# An antibody Fv at the arginine-bearing loop of a DUF5615 protein

An arginine in a surface loop is the most distinctive residue of this site. It offers a charged tip, a long aliphatic stem and a backbone open to hydrogen bonding. It belongs to a DUF5615 domain-containing protein from Streptosporangiales, and the sequence shown may be one domain of that protein. Nothing here was measured, and every structure and effect is a computed prediction.

Target: MNFLVDENLSPRVAELLTKAGHDAVHVRDLQATRAPDTTIMELAVADSRTIISADTDFGALLAHARATEPSVILVRELMELRPPDLVNVILANLEVLEQHLQTGAIAAFTTGGIRVRALPLR

Starting Fv: VH: QVQLKESGPGLVAPSQSLSITCTVSGFSLTLYGVNWVRQPPGKGLEWLGMISLSGNEYYNSALKSRLSISKDNSKSQVFLKMNSLHTDDTARYYCARSFGEAMDYWGQGTTLTVSS VL: DIQMTQSPASLSASVGETVTITCRASGNLYDSLAWYQQKQGKSPQLLVYYTDKLADGVPSRFSGSGSGTQYSLKINSLQPEDFGSYYCQHDNSEAVTFGGGTKLEIK

In silico complex, binder last:
């Protein structure tokens, strides 16, 4: 899958996803550090990437715009994980999530499970 | 309140083994990893290893053959074992909670002296 | 494994001065660089993580910066309570490495 890893996550997350066979870039690789969330969303759409971020504001932005893309993986509740542990949680669930993320979804990873909502949000 | 506390034997003879226990409170070992770090007198910090929230173990490659890290989540305890002690293993031993790629809370440490 | 060289090894400075401590790595750290303060006889305390994020309760006179292989800790307007040792630290997801330390003495 194609990912864009937001500034609030380590570039190691993108590196480890790439080692696992995915196409992942970090916002620093795009010279987009400190870019507004709307700019990050535009970059993700342009490259057909799913955003991975701890910033829950993406959900509100998608809902306000009634957007069908980009898909977003939210990991705010997992921020204290080392990058290998975070990536392992994501990878372990990608087989289940892939179709949802390809058609437009927000997937929130919590300590109790994964919540998936189809885009556009109501 | 997050706390970590090390307890160990204090004095051990060379060639013997060390066991140190880190008892944690204020957080769950199922949600955070724990690191072991030592500091010889008057010297810098040396990472020994860590155990992740899921139980994966990582070790300093120079010491790996002598180290074992384990935990008991239900007792909120992390264990360090080190075999074949040398006088060079004399140090203050800390446990520290992982916070992403850093360590946000540290125990006060326990001193190990390896002396014949 | 990544090797880290911390400089200077020791430093004397007066209250009110600004000091900079440098950590240089043998390879790219990908911004995974933390700074710790250790006062005499105490445990280390986290100052900065992920290059430039201040830990809770750390005074704003501390700041971190850097990228790639070179990182710095800056202490503006040095205070008497800032004396002690400082360590940089990297985690490459396999192993954790500390710098050799910098002893900061206040004149």
């Amino acid at each position: 899958m194609n990912f864009l890893v937001d500034e609030n996550l380590s570039p190691r997350v993108a590196e480890l996803l790439t080692k696992a066979g995915h196409d992942a870039v970090h916002v620093r690789d795009l010279q987009a550090t400190r870019a507004p969330d709307t700019t990050i969303m535009e970059l993700a759409v342009a490259d057909s990437r799913t955003i991975i971020s701890a910033d829950t504001d993406f959900g509100a932005l998608l809902a306000h715009a009634r957007a069908t893309e980009p898909s977003v993986i939210l990991v705010r509740e997992l921020m204290e994980l080392r990058p290998p542990d975070l990536v392992n949680v994501i990878l372990a669930n990608l087989e289940v999530l892939e179709q949802h993320l390809q058609t437009g979804a927000i997937a929130a990873f919590t300590t109790g499970g994964i919540r998936v909502r189809a885009l556009p949000l109501r | 309140q997050v706390q970590l506390k090390e307890s160990g034997p204090g004095l051990v003879a060379p060639s013997q083994s060390l066991s140190i226990t880190c008892t944690v409170s204020g957080f769950s070992l199922t949600l955070y990893g724990v690191n072991w770090v030592r500091q010889p007198p008057g010297k810098g910090l040396e990472w020994l290893g860590m155990i992740s929230l899921s139980g994966n173990e990582y070790y300093n490659s120079a010491l790996k053959s002598r180290l074992s890290i384990s935990k008991d989540n239900s007792k909120s305890q992390v264990f360090l074992k080190m075999n074949s002690l040398h006088t060079d293993d004399t140090a203050r031993y800390y446990c520290a909670r992982s916070f992403g790629e850093a360590m946000d809370y540290w125990g006060q440490g326990t001193t190990l002296t390896v002396s014949s | 494994d990544i090797q880290m060289t911390q400089s200077p090894a020791s430093l004397s400075a007066s209250v009110g001065e600004t000091v900079t401590i440098t950590c240089r790595a043998s390879g790219n750290l990908y911004d995974s660089l933390a700074w710790y303060q250790q006062k005499q006889g105490k445990s280390p305390q986290l100052l900065v993580y992920y290059t430039d994020k201040l830990a809770d309760g750390v005074p704003s006179r501390f700041s971190g910066s850097g990228s790639g292989t070179q990182y710095s800790l800056k202490i503006n307007s040095l205070q008497p309570e800032d004396f002690g040792s400082y360590y940089c630290q990297h985690d490459n997801s396999e192993a954790v490495t500390f710098g050799g330390g910098t002893k900061l003495e206040i004149k």

Numbering runs sequentially along each chain. Antibody residues carry the prefix VH or VL, and residues without one belong to the target.

In the starting model, the arginine, R82, formed a salt bridge with VL D91, lay against VH M50 and shared a hydrogen bond with the backbone of VL S93. CDR-H3 met the same loop at E80, while CDR-L1 and CDR-L2 faced S10, P11 and R28. In each round, a script altered the current lead, initially the starting Fv, and the variant was compared with it.

## The rim around P84 and D85

Round 1 introduced VH Y58D, and the variant was predicted to bind worse. The CDR-H2 tyrosine had only grazed R82 and P84. An aspartate near an arginine can look attractive, but it is much shorter than tyrosine and costly to desolvate unless it reaches its partner. The variant could not be placed reliably on the target, so that explanation remains an inference.

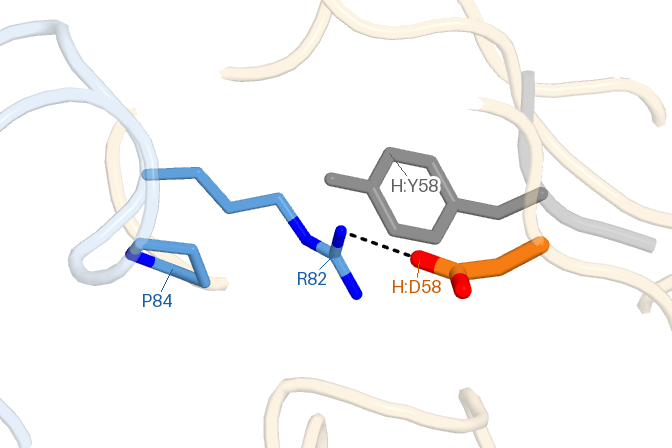
VH Y58D beside R82 and P84, with the old side chain in gray, the new one in orange and target residues in blue. Each close-up shows one of several predicted models, with close polar atoms joined by dashes; a bond that most other predictions lack is treated as absent in the text.

In round 2, VH S54I/Y58D with VL D91E was also predicted to bind worse. VH S54 had been at the fringe of D85, where isoleucine would offer an acid no polar partner. In CDR-L3, VL D91E kept the charge that paired with R82 but lengthened its tether. No dependable complex emerged, and since VH Y58D was already unfavorable alone, the other two changes could not be judged.

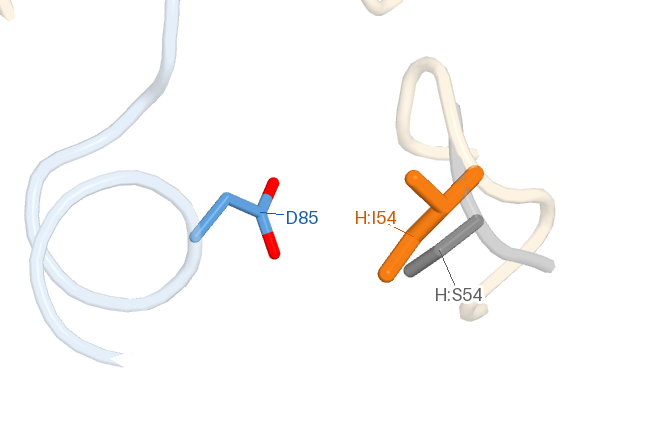
VH S54I and the nearby D85.

## Between S10 and P83

Round 3 paired VH E101T with VL V96A, giving a variant predicted to bind worse. VH E101, in CDR-H3, had hydrogen-bonded to S10 and rested against P83, whereas VL V96 had no lasting contact with the target. Both replacements shortened the side chain. The binding mode became uncertain, and neither change could be singled out.

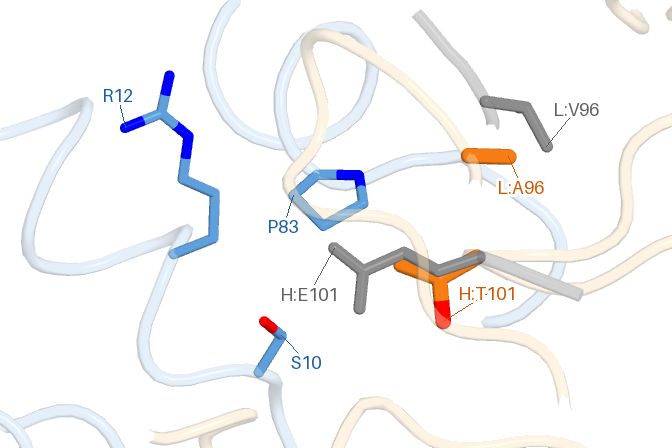
VH E101T and VL V96A, shown with S10, R12 and P83.

VL S93L/A95V, in round 4, left predicted binding about the same. The leucine in CDR-L3 kept the backbone hydrogen bond to R82 and the contact with P84, and also reached R12 and P83. VL V95, like the alanine before it, stayed clear of the target. Elsewhere VL D52 gained a salt bridge with R34, and VH L53 lost touch with L81. The added contacts brought no net advantage, and the starting Fv remained the current lead.

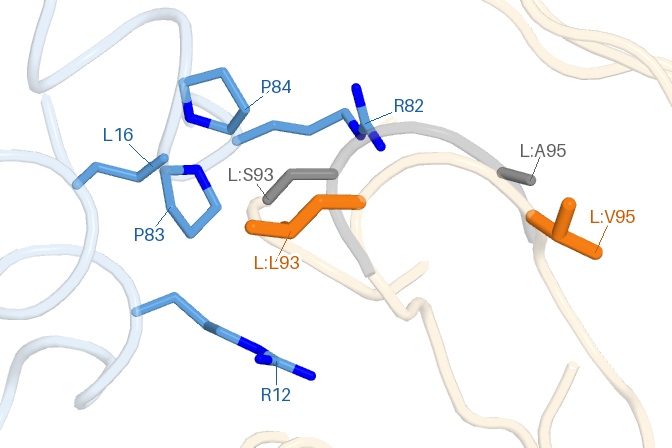
VL S93L/A95V among R12, L16, R82, P83 and P84.

The variant of round 5, VH Y32F/E101S with VL Y50H, was predicted to bind worse. Phenylalanine removed the hydroxyl from the CDR-H1 ring beside E80, and serine shortened the side chain that had spanned S10 and P83. Histidine put a smaller, more polar ring where VL Y50, in CDR-L2, had covered S10 and P11. With no trustworthy model of the complex, the loss could not be apportioned.

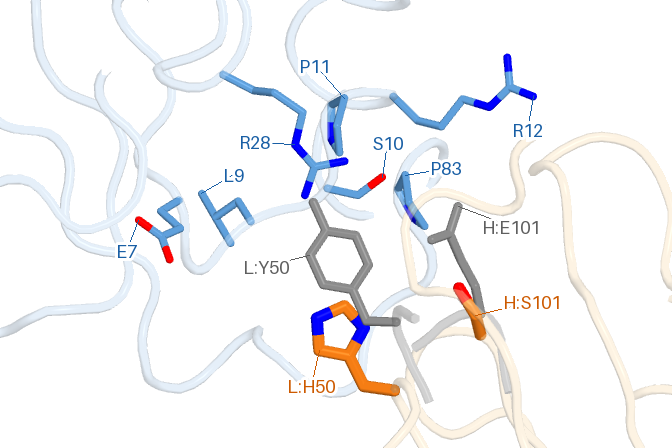
VL Y50H and VH E101S near S10, P11, R12 and P83.

Round 6 tested VL S93V alone, and the Fv was predicted to bind about as well as before. Valine reproduced the serine's backbone hydrogen bond to R82 and its contact with P84. A main-chain bond needs no particular side chain, which probably explains why serine, leucine and valine were all accommodated. The change was not kept.

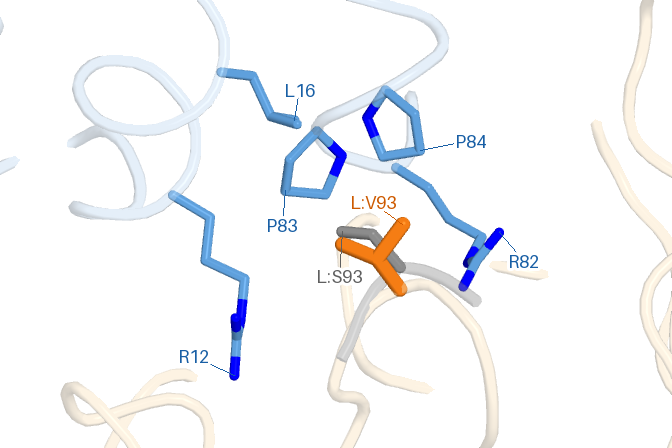
VL S93V with R12, L16, R82, P83 and P84.

With VH E101Q in round 7, the antibody was predicted to bind worse. Glutamine has nearly the shape of glutamate and can still form hydrogen bonds, yet the variant found no well-defined position on the target. The carboxylate may have been the better acceptor for S10 in this setting, although one comparison could not establish a general need for charge.

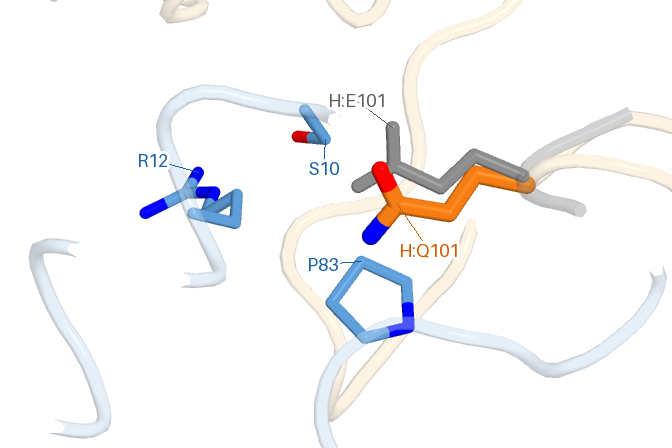
VH E101Q laid onto the earlier design's pose, beside S10, R12 and P83.

## The E80 loop and the P11 helix

Round 8 combined VH Y32K/G100Y, and the result was predicted to bind worse. Both positions had faced E80, the tyrosine through its ring and the CDR-H3 glycine through a hydrogen bond between the two backbones. Lysine offered a complementary charge, but the new tyrosine put a large ring where the main chains came close. Crowding was plausible, though the placement was too uncertain to confirm it or to judge the lysine.

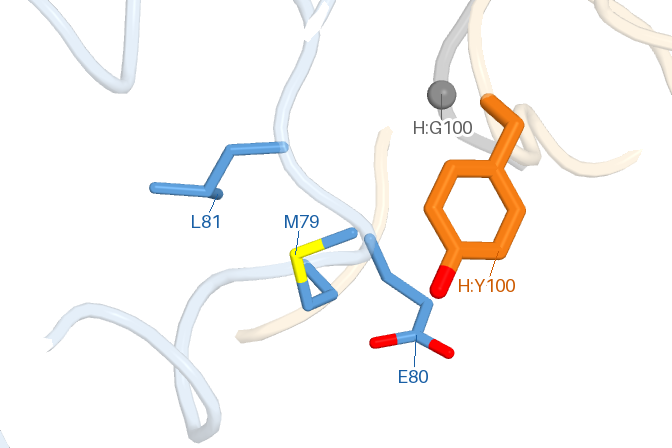
VH G100Y laid onto the earlier design's pose, next to M79, E80 and L81.

VL Y30L, the only change in round 9, was predicted to bind far better. The CDR-L1 tyrosine had leaned on P11, and the leucine settled against R12 in the same helix. An arginine's stem is a good nonpolar surface, and a compact aliphatic group may have fitted it more easily than a long, rigid ring. The shift in contacts was modest for so large an effect. This variant became the current lead.

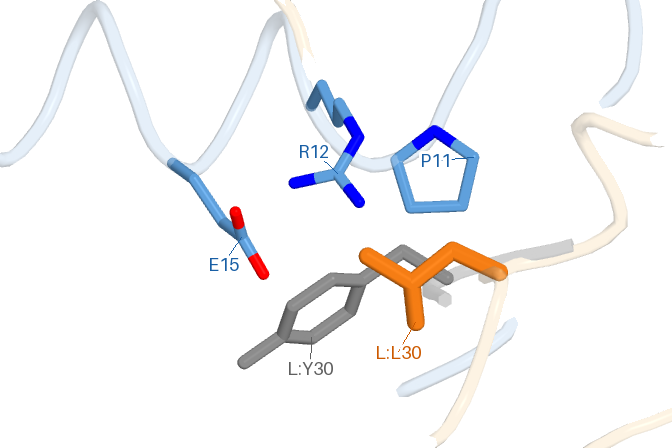
VL Y30L against P11, R12 and E15.

In round 10, VH G100I was predicted to bind far worse, and the complex could no longer be modelled with confidence. Here the glycine was replaced alone. Isoleucine branches right beside the main chain, so it probably obstructed the approach to the E80 backbone or distorted the CDR-H3 turn. The same reasoning fitted the tyrosine in round 8.

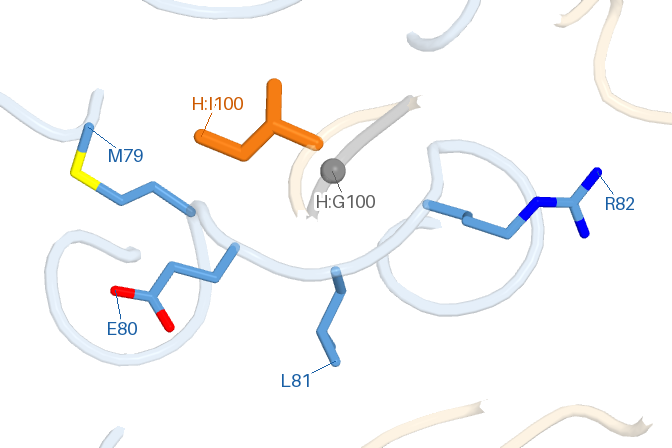
VH G100I laid onto the earlier design's pose, with M79, E80, L81 and R82.

Round 11 brought VL Y50Q and no appreciable difference in predicted binding. In the current lead the tyrosine rested on S10, while the glutamine only skimmed N8, L9 and S10. The aromatic ring thus seemed dispensable, at least when a fairly long polar side chain took its place. The current lead kept its tyrosine.

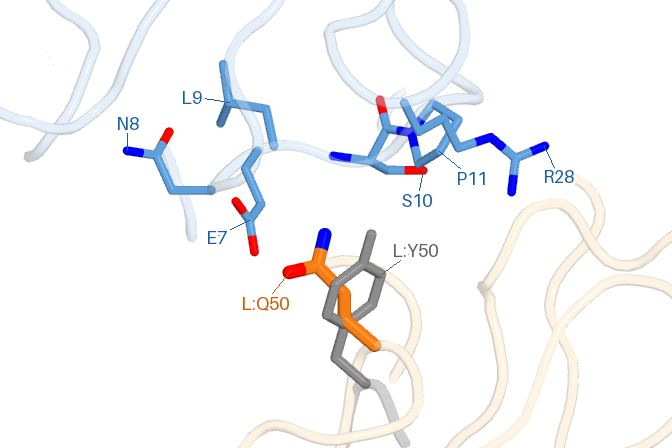
VL Y50Q near N8, L9, S10 and P11.

VH Y32R/G100A with VL S93V, in round 12, was predicted to bind better. VH Y32 had by then been hydrogen-bonding to E80, and the arginine lay along that residue and formed a salt bridge with it. VH A100 preserved the backbone bond to E80, suggesting room for a methyl group. VL V93 retained its contacts with R82 and P84 and added R12, while VH L53 drew away from L81.

The salt bridge was an appealing explanation, especially as VL S93V had been neutral in the starting Fv, but no variant isolated it. All three changes were carried forward.

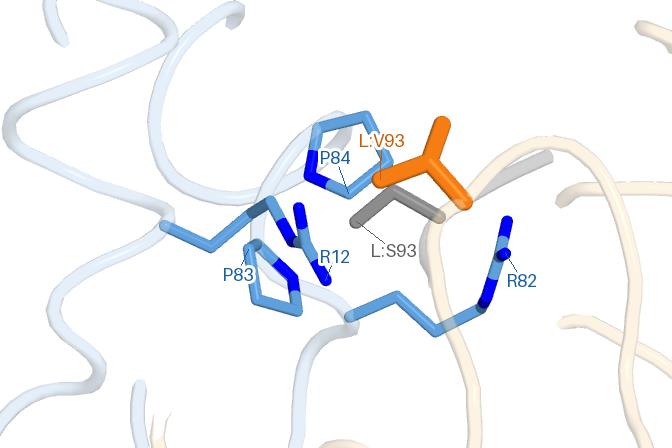
VL S93V with R12, R82, P83 and P84.

## The stretch from N8 to E15

Round 13 joined VH E101N to VL K53R, and the pair was predicted to bind far better. In CDR-L2, the lysine had scarcely reached N8, whereas the arginine hydrogen-bonded to its backbone, a task well suited to a guanidinium group. The asparagine gave up the glutamate's contacts with S10 and P83 and made no stable ones of its own. Nearby, VL L30 now lay against both R12 and E15, and VL D91 gained a backbone hydrogen bond with R12.

The light chain may have seated more closely on the helix, but the credit could not be divided between the changes. The glutamate was evidently not essential in this background, and the contacts did not explain why asparagine fared differently from the earlier replacements. Both changes entered the current lead.

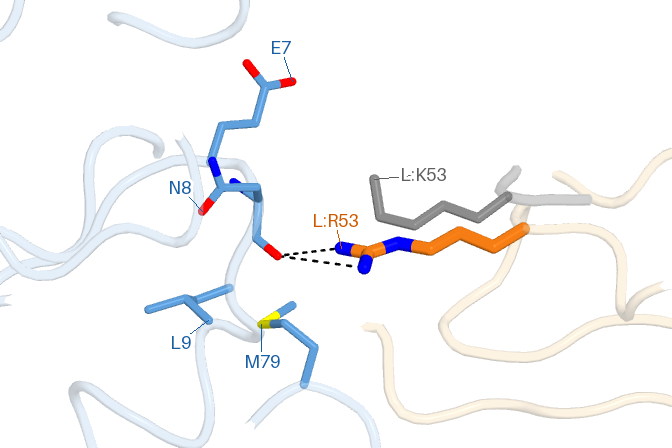
VL K53R beside E7, N8, L9 and M79.

In round 14, VH L31V with VL S32I/Y50N was predicted to bind far worse. VH V31 stayed as marginal to L81 as the leucine had been. VL I32 pressed against R12, which the serine had only brushed, and VL N50 lost the tyrosine's contact with S10. Although VH N101 now reached P83, VL L30 came away from R12 and E15, and VH S98 from R82. The isoleucine may have displaced VL L30 from the helix, but the changes were not tested separately.

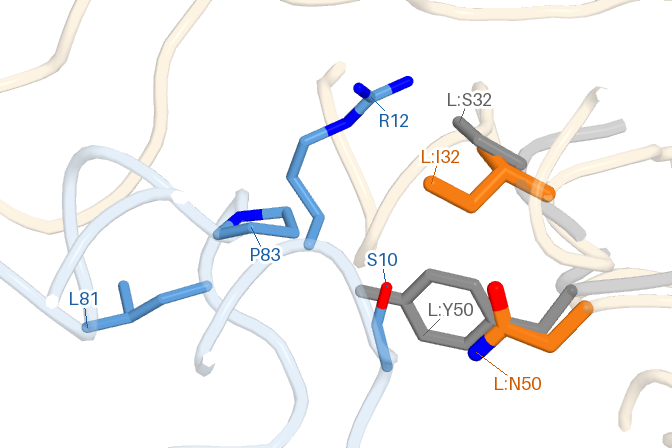
VL S32I/Y50N with S10, R12, L81 and P83.

Predicted binding was essentially unchanged by VL L29I in round 15. The leucine in CDR-L1 had made only glancing contact with R12, and the isoleucine formed a backbone hydrogen bond with it. That bond brought no evident benefit, and the change was set aside.

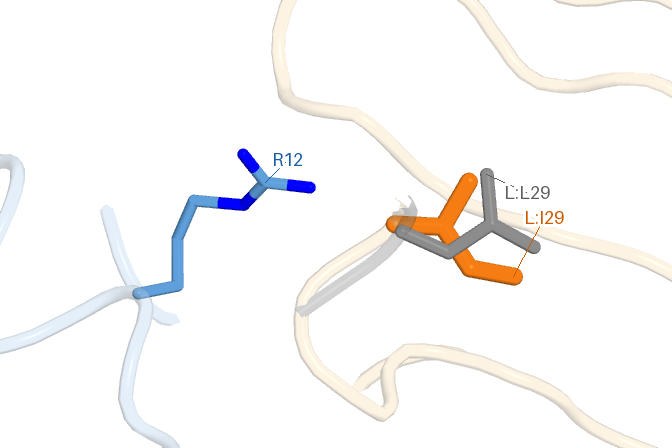
VL L29I next to R12.

Round 16 made VL L30Y/Y50I, which was predicted to bind far worse and yielded no reliable complex. It removed the leucine that covered P11, R12 and E15, and put a branched nonpolar group beside the polar S10. Restoring the tyrosine at VL 30 probably contributed, given round 9, but VL Y50I may have added to the loss.

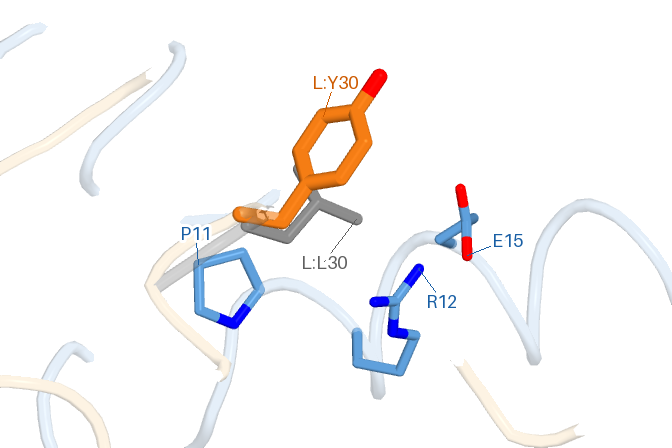
VL L30Y laid onto the earlier design's pose, facing P11, R12 and E15.

## The interface as a whole

The best design was that of round 13, carrying VH Y32R/G100A/E101N and VL Y30L/K53R/S93V. It was predicted to bind far better than the starting Fv, and its interface was modelled with confidence.

Final Fv: VH: QVQLKESGPGLVAPSQSLSITCTVSGFSLTLRGVNWVRQPPGKGLEWLGMISLSGNEYYNSALKSRLSISKDNSKSQVFLKMNSLHTDDTARYYCARSFANAMDYWGQGTTLTVSS VL: DIQMTQSPASLSASVGETVTITCRASGNLLDSLAWYQQKQGKSPQLLVYYTDRLADGVPSRFSGSGSGTQYSLKINSLQPEDFGSYYCQHDNVEAVTFGGGTKLEIK

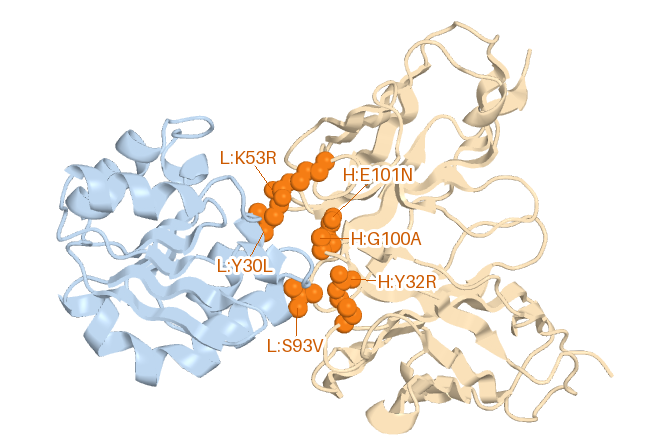
The final complex, with the target in pale blue, the Fv in pale orange and side chains that differ from the start as orange spheres.

On the helix bearing P11, R12 and E15, the predictions favored leucine over tyrosine at VL 30, the only improvement traced to a single change. At E80 they favored a small residue at VH 100, glycine or alanine, that preserved the backbone bond. The best design flanked it with VH F99 and a positively charged VH R32. Arginine at VL 53, reaching the N8 backbone, was favored together with asparagine at VH 101.

R82 was held by the acidic VL D91, with VH M50 and VH S98 alongside, and VL D31 paired with R28. These were consistent features of the best model whose individual worth went untested. VL 93 accepted serine, leucine or valine while bonding through its backbone, and VL 50 accepted tyrosine or glutamine.

The predictions argued against bulk at VH 100, aspartate at VH 58, glutamine alone at VH 101 and combinations that pulled VL L30 off the helix. They favored a close fit at E80 and R12 over simply adding contacts.